Designing an antibody Fv against a Hymenobacter STAS/SEC14 domain

A helical leucine, with a phenylalanine one turn away and charged residues nearby, marked the site on the target, a STAS/SEC14 domain-containing protein from Hymenobacter. The binder was an antibody Fv, mutated in steps, each applied to the best design so far, called the current lead. All structures and binding effects described here were computed, and none was measured.

Target sequence: MRHRLRYMQPTATPKLYFENSVGRLLEHPEGFVIFQYRPGKRQLSDLQALLTHTRNLLVRNDWHRMLGDQRQMAPFTEEESAWIVDYWLDASRQRPGGLRGAILLADDAFARLSMDQVMHEAKASVLSYRFFDAEDKAVAWLREVA

Starting Fv: VH: QVQLQESGPGLVKPSETLSLTCTVSGFSISKGEWHWVRQAPGKGLEWLGVIWRSGKKNYNTPFTSRLTISVDTSKNQFSLKLSSVTAADTAVYYCAREGKDPQAHWGQGTLVTVSS VL: EIVLTQSPDFQSVTPKEKVTITCRASQSVGGSFHWYQQKPDQSPKLLIKHISMEVSGIPSRFSGSGSGTDFTLTINSLEAEDAATYYCQQLSPKNLTFGQGTKLEIK

Here is the predicted structure of the unmutated complex.
């Protein structure tokens, strides 16, 4: 089995892995997770479920890159921010190979500021996140860091 | 194209209220975040305050007792009132838009001189 | 309150050289960090948004980088038209702060 289909340019699209009221997780053919936020207020347990599924998908596939689509995201609550910093980001930081995230900027100014607060509280020196205002630029960057 | 233009008196007497209006064209004021910034002659930029699309306001700490920012959505305008002015309030006053899309935009600025 | 301190305050520069301006925050700041250029008798112009994002109509010789408390604006090959004053800016939930400015002049 010598030939790999990787040099053939497939027209594959991202595949839906999981979704709930908070958002959707998609597997990108180039080996990263897409996390798309839905609009509106969230239940904390549903956000935790999506982020936990994200980590499991990254570990299962040995992937180290994600696209966070925050364009429609409502601001994080204090409880959501604390959980993301203390548990989800901390676990990702301890994983060998780390995590690189491209973030599509939220349309809502308070959502952007809530994400800034998460970044402020995180130990950001070991995590690699970058903000974008266009999806094609975010994907291009994820290709470069592969 | 989004455009911002400051208007108001260029001369204000000490102890009186400085009053400026920013007229926004090409964009609905209810969908943006709006700042006032000033620059004393030969000095740096000084942020005065912001009004968010929610109606929430934040003022720079030295100005909290003297500054009022307000919005008139029917005229697509927002305004600045700064009470009890002194010569130290002489500056070029800019209105500016905060935004993700389109780019941040500034008015051309208007000089306000505080003098007897 | 977050204080932004730029370095240098002033620099006389030669065309075609690489110029670096730094901005240090008194506390960690998030991604709402921007750079502005201001020429005499003009309003400020946005150069770089959100730390390192390009701005439409801005020459590619301008780039931004940094995180946490330390940020850098780089002009990779200075042009005579780049003589101006440069300001860093941060936005936090309760306030907005500018650096004190860095003036670049042509030798």
């Amino acid at each position: 089995m010598r030939h790999r289909l990787r040099y053939m340019q497939p027209t594959a699209t991202p595949k839906l892995y999981f979704e709930n009221s908070v958002g959707r997780l998609l597997e990108h053919p180039e080996g990263f997770v897409i996390f798309q936020y839905r609009p509106g207020k969230r239940q904390l347990s549903d956000l935790q479920a999506l982020l936990t599924h994200t980590r499991n998908l990254l570990v299962r596939n040995d992937w180290h890159r994600m696209l966070g689509d925050q364009r429609q995201m409502a601001p994080f609550t204090e409880e959501e921010s604390a959980w993301i910093v203390d548990y989800w980001l901390d676990a990702s930081r301890q994983r060998p190979g780390g995590l690189r995230g491209a973030i599509l900027l939220a349309d809502d100014a308070f959502a952007r500021l809530s994400m800034d607060q998460v970044m402020h509280e995180a130990k950001a020196s070991v995590l690699s996140y970058r903000f974008f205002d266009a999806e094609d630029k975010a994907v291009a960057w994820l290709r470069e860091v592969a | 194209q989004v455009q911002l233009q400051e208007s108001g008196p260029g001369l204000v007497k000490p102890s009186e209220t400085l009053s400026l209006t920013c007229t926004v064209s090409g964009f609905s004021i209810s969908k943006g975040e709006w700042h006032w910034v000033r620059q004393a002659p030969g000095k740096g930029l000084e942020w005065l305050g912001v009004i968010w699309r929610s109606g929430k306001k934040n003022y720079n700490t030295p100005f909290t007792s003297r500054l009022t920012i307000s919005v008139d959505t029917s005229k697509n305008q927002f305004s600045l009132k700064l009470s009890s002015v002194t010569a130290a309030d002489t500056a070029v006053y800019y209105c500016a838009r905060e935004g993700k899309d389109p780019q941040a935009h500034w008015g051309q600025g208007t000089l306000v001189t505080v003098s007897s | 309150e977050i204080v932004l301190t730029q370095s240098p305050d002033f620099q006389s520069v030669t065309p075609k050289e690489k110029v670096t301006i730094t901005c240090r925050a008194s506390q960690s700041v998030g991604g709402s960090f921007h750079w502005y250029q201001q020429k005499p008798d003009q309003s400020p112009k946005l150069l770089i948004k959100h730390i390192s994002m390009e701005v439409s109509g801005i020459p590619s010789r301008f780039s931004g980088s940094g995180s946490g408390t330390d940020f850098t604006l780089t002009i990779n090959s200075l042009e005579a038209e780049d003589a101006a004053t440069y300001y860093c800016q941060q936005l936090s939930p309760k306030n907005l702060t500018f650096g004190q400015g860095t003036k670049l002049e042509i030798k």

The prefixes H: and L: identify the binder's heavy and light chains, and residues without a prefix belong to the target. Numbering is sequential along each chain and follows no antibody scheme.

In the starting model, H:W52 lay against A109, F110 and L113, with H:E33 also touching A109 and L:L91 touching L113. The first light-chain loop, CDR-L1, hydrogen-bonded to D116 and H120, while L:H50 and L:M53 together covered L105 and the stretch from F131 to D133. Salt bridges joined H:K100 to D107 and L:K49 to D133.

Step 1, H:D101→Y + L:S92→R, scored far below the starting design. H:D101 had made no stable contact with the target, and L:S92 had only grazed L113. The variant could not be placed reliably on the target. Both mutations added bulk and changed the charge, but the sparse original contacts did not explain the loss.

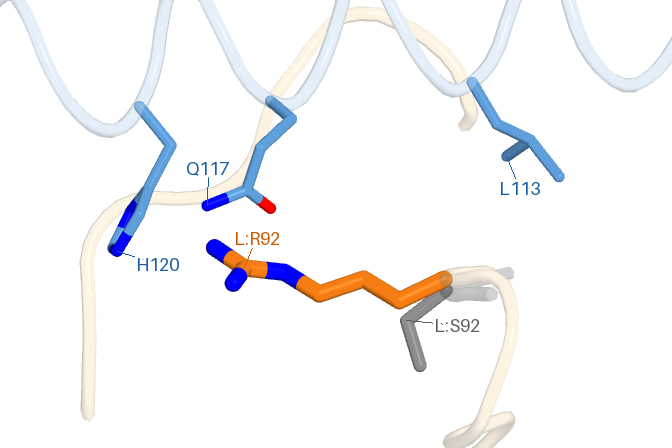
L:S92→R is shown near L113, Q117 and H120, with the old side chain gray, the new one orange and target residues blue, as in all close-ups. Dashes in these pictures mark polar contacts in a single prediction; the text goes by what most predictions agree on, which may be fewer bonds.

In step 2, H:W52→M + L:S28→H, predicted affinity fell sharply. The tryptophan in CDR-H2 had spanned A109, F110 and L113, while L:S28 had used its backbone to hydrogen-bond to H120. No dependable binding mode emerged for the variant. A slender, flexible methionine may cover a hydrophobic patch less well than a broad indole ring, although the histidine could also have contributed.

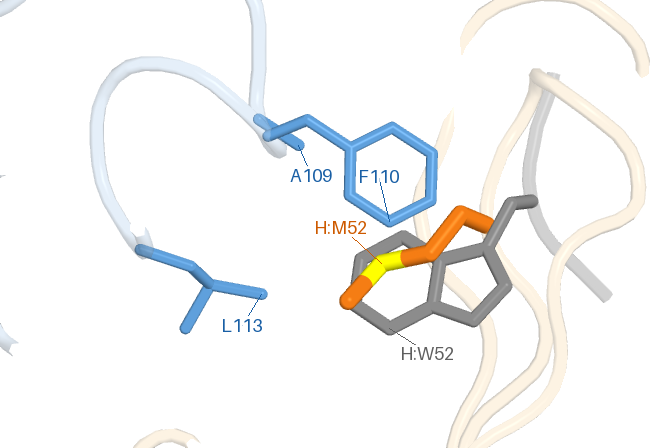
H:W52→M is shown beside A109, F110 and L113.

Step 3 combined H:W52→M + L:K49→N and was strongly disfavored by the calculation. Besides the indole, it removed the framework lysine that had paired with D133, and the Fv's placement was again uncertain. Two losses sharing the methionine cast suspicion on it, but neither tested it alone.

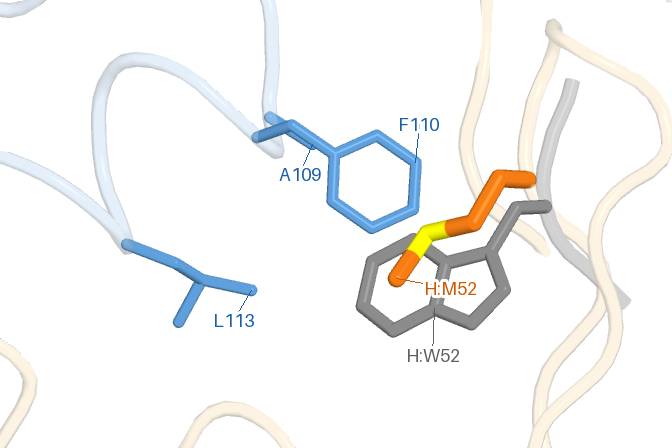
A109, F110 and L113 are drawn around H:W52→M.

The single mutation of step 4, L:S52→P, scored far below the current lead, still the starting Fv. This CDR-L2 serine had merely brushed R130, and the variant gave no trustworthy model of the complex. So faint a contact hardly accounted for the result. Proline restricts the backbone and lacks an amide hydrogen, so it may have distorted the loop carrying L:H50 and L:M53.

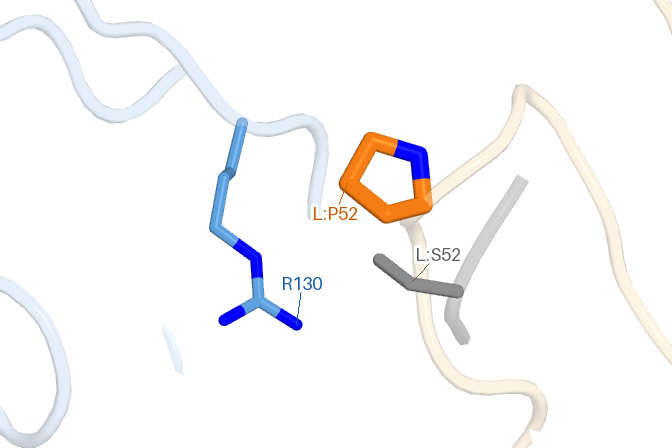
L:S52→P is shown next to R130.

With H:K100→I in step 5, predicted affinity rose sharply. The CDR-H3 lysine had rested against L105, hydrogen-bonded to its backbone and formed a salt bridge with D107. Isoleucine kept only the packing against L105. Elsewhere, H:E98 gained a salt bridge with R112, and H:E33 gained a hydrogen bond to the A109 backbone, though it also came close to the like-charged D108.

A branched hydrocarbon suits a leucine surface, and removing a positive charge near R112 may have freed that arginine to pair with H:E98. On this reading, the original salt bridge was worth less than the arrangement that replaced it. The variant became the current lead, and H:I100 was carried forward.

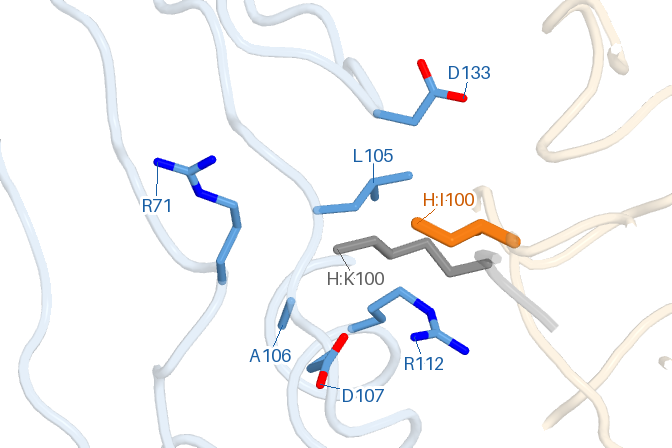
H:K100→I is shown among R71, L105, A106, D107, R112 and D133.

Step 6, H:E33→S + L:S92→P, scored far below this new lead. Serine removed the charge near D108, but also the glutamate side chain that had touched A109 and hydrogen-bonded to its backbone. Proline constrained a CDR-L3 position that had only skimmed L113. With no reliable structure for the variant, either the shorter side chain or the stiffer loop could have been responsible.

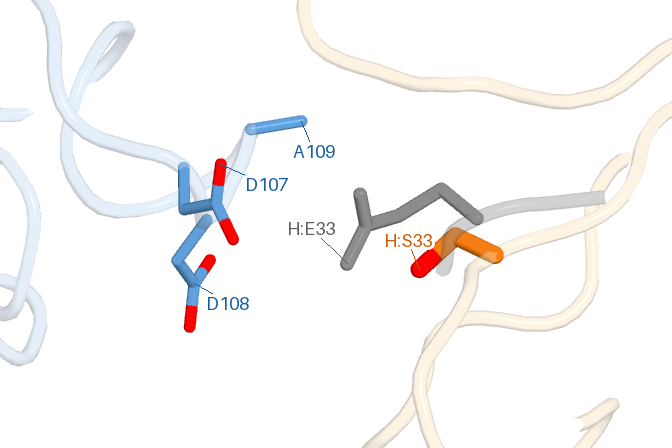
H:E33→S is overlaid on the earlier design's pose beside D107, D108 and A109.

The calculation also strongly disfavored step 7, H:E33→F + L:G30→N. A phenylalanine side chain could not reproduce the hydrogen bond to A109. L:G30 had made only glancing contact with D116, though glycine may have helped shape its loop. The variant's contacts could not be established. Neither pair isolated H:E33, but in neither was removing its apparent repulsion with D108 enough to improve the design.

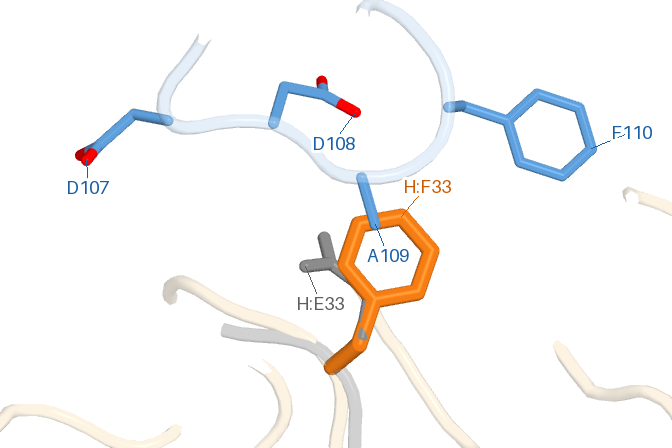
H:E33→F is superimposed on the earlier design's pose near D107, D108, A109 and F110.

Step 8 introduced H:G99→W, and predicted affinity fell steeply. The glycine had been just within reach of R112, yet the much larger tryptophan found no lasting target contact. Meanwhile, H:I100 lost its packing with L105, H:E33 its hydrogen bond to A109, and L:P93 its contact with F110. The ring probably did not fit within CDR-H3 as arranged and displaced the surrounding interface.

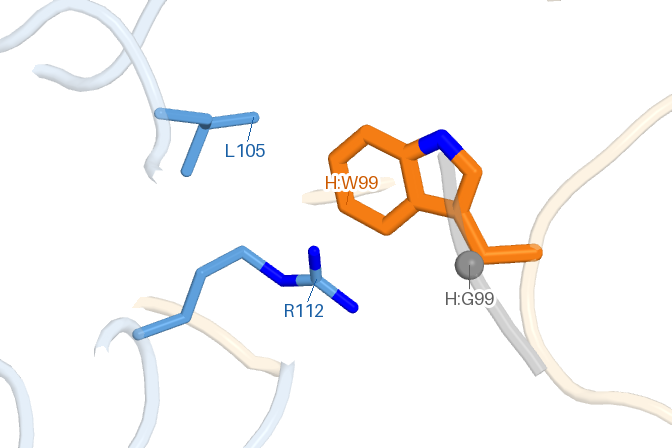
H:G99→W is shown with L105 and R112.

In step 9, H:R53→H + L:G31→I scored far below the current lead. There, H:R53 had hydrogen-bonded to the D107 backbone and lain along D108, forming a salt bridge with it. The shorter, mostly neutral histidine made no stable contact. H:W52 also lost L113, and H:E33 left both D108 and its hydrogen bond to A109.

The light chain, in contrast, gained contacts. L:I31 kept the backbone hydrogen bond to D116 and nestled against L105, D116 and F131, while L:H50 reached R112. The heavy-chain losses plausibly outweighed this packing, but the effects of the two mutations could not be separated.

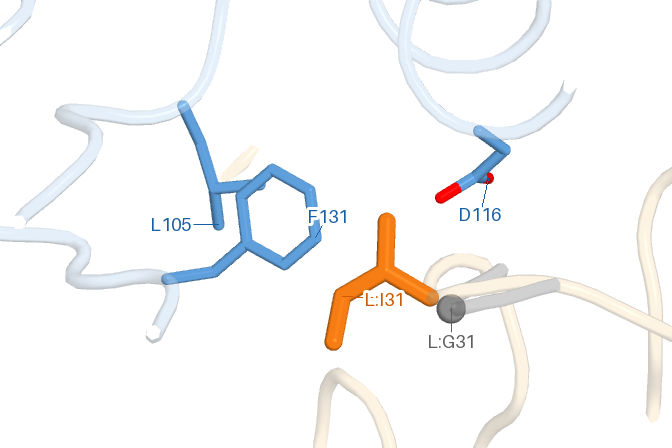
L:G31→I is shown against L105, D116 and F131.

Predicted affinity fell in step 10, L:K49→G, though less steeply than in the earlier losses. The salt bridge with D133 disappeared, and glycine offered no steady contact in its place. Because this mutation stood alone, it supported a useful role for the lysine, most simply explained by that charge pair. Framework residues can belong to an interface too.

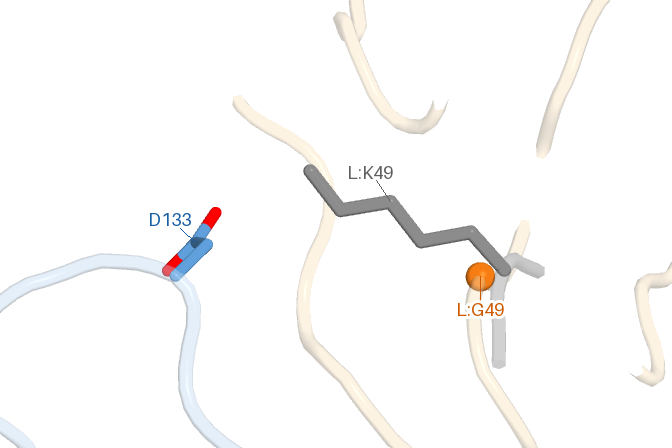
L:K49→G is shown beside D133.

Step 11, H:R53→K + L:L91→Q, was heavily disfavored by the calculation. Lysine preserved the charge facing D107 and D108 but lacked arginine's flat guanidinium group and its hydrogen-bonding geometry. Glutamine put a polar amide where leucine had met L113. Either change could have been costly, and the model was too uncertain to distinguish them.

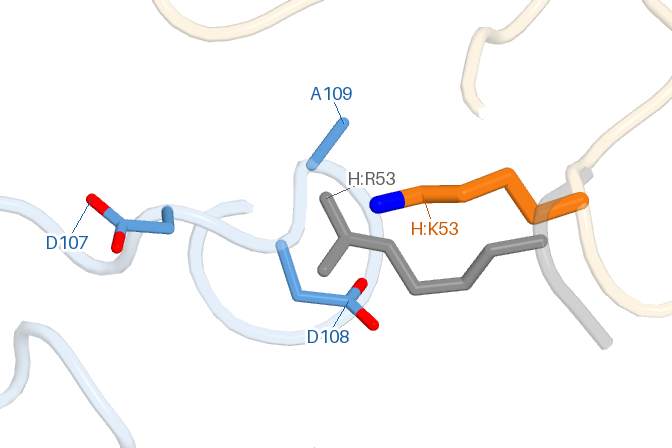
H:R53→K is shown with D107, D108 and A109.

The pair in step 12, H:R53→F + L:S28→M, scored far below the current lead. Phenylalanine could supply neither the salt bridge to D108 nor the hydrogen bond to D107, whereas L:S28 had only lightly touched H120 in this lead. Loss of the arginine was therefore the likelier cause, although no convincing pose was available to support that inference.

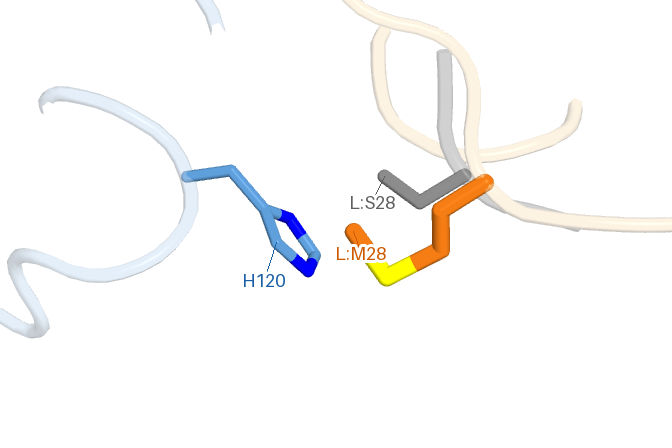
L:S28→M is laid onto the earlier design's pose next to H120.

Step 13 made L:V29→I + L:G31→Q, and predicted affinity rose. L:Q31 retained the backbone hydrogen bond to D116, added one to the Y129 backbone, and lay against Y129 and F131. L:I29 just reached H120, where valine had made no steady contact. In addition, L:S28 regained its backbone hydrogen bond to H120, L:P93 met L113, and H:E98 packed against A109.

Glutamine's length and terminal amide appeared well suited to reaching a strand with an available backbone group. Its contacts made it the more obvious contributor, but the isoleucine may have helped position the loop. Both mutations were carried forward in the new lead.

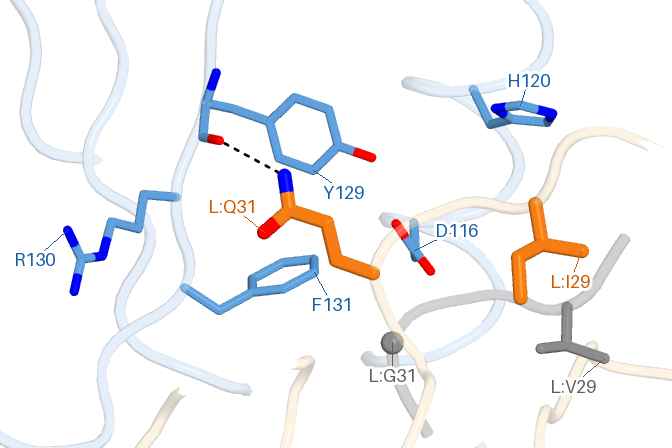
L:V29→I + L:G31→Q are shown with D116, H120, Y129, R130 and F131.

In step 14, H:W52→F + H:R53→N, predicted affinity fell far below that of the current lead. Phenylalanine kept contact with F110 but not with A109 or L113. Asparagine hydrogen-bonded to D108, whereas arginine had by now formed salt bridges with both D107 and D108. H:E98 also lost A109, and H:E33 moved away from D108. Each smaller residue seemed to do only part of its predecessor's job, though their shares of the loss remained unknown.

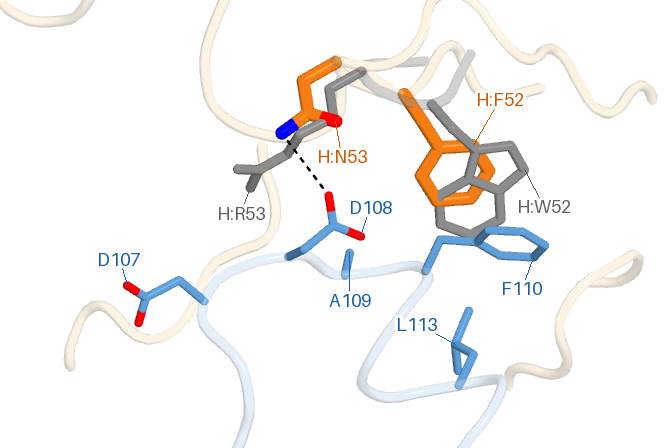
H:W52→F + H:R53→N are shown among D107, D108, A109, F110 and L113.

The best design overall came from step 13 and carried H:K100→I + L:V29→I + L:G31→Q. It scored far above the starting Fv, and its interface was predicted with confidence.

Final Fv: VH: QVQLQESGPGLVKPSETLSLTCTVSGFSISKGEWHWVRQAPGKGLEWLGVIWRSGKKNYNTPFTSRLTISVDTSKNQFSLKLSSVTAADTAVYYCAREGIDPQAHWGQGTLVTVSS VL: EIVLTQSPDFQSVTPKEKVTITCRASQSIGQSFHWYQQKPDQSPKLLIKHISMEVSGIPSRFSGSGSGTDFTLTINSLEAEDAATYYCQQLSPKNLTFGQGTKLEIK

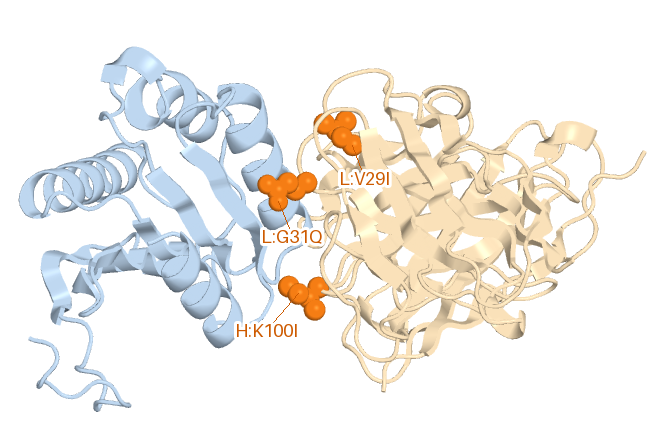
The whole final complex is shown with the target pale blue, the binder pale orange and the side chains that differ from the start as orange spheres.

Against this target, the predictions favored a hydrophobic center bordered by matching charges. The helical patch of A109, F110 and L113 was best served by a broad aromatic ring at H:W52, supported by nonpolar L:L91 and L:P93. Beside L105 and R112, isoleucine at H:100 was much preferred to lysine. Around them, H:R53 supplied a positive charge for D107 and D108, L:K49 did so for D133, and H:E98 supplied a negative charge for R112. The favored light chain kept its hydrogen bonds to D116 and H120, covered F131 with L:H50 and L:M53, and reached Y129 with the long, polar L:Q31, accompanied by L:I29.

Single mutations argued against tryptophan at H:99, proline at L:52 and glycine at L:49. Paired mutations gave less direct reasons to avoid shrinking H:W52 or replacing H:R53, H:E33 or L:L91. Overall, the calculations favored new packing and backbone hydrogen bonds only where the heavy chain's contacts from D107 to L113 remained largely in place.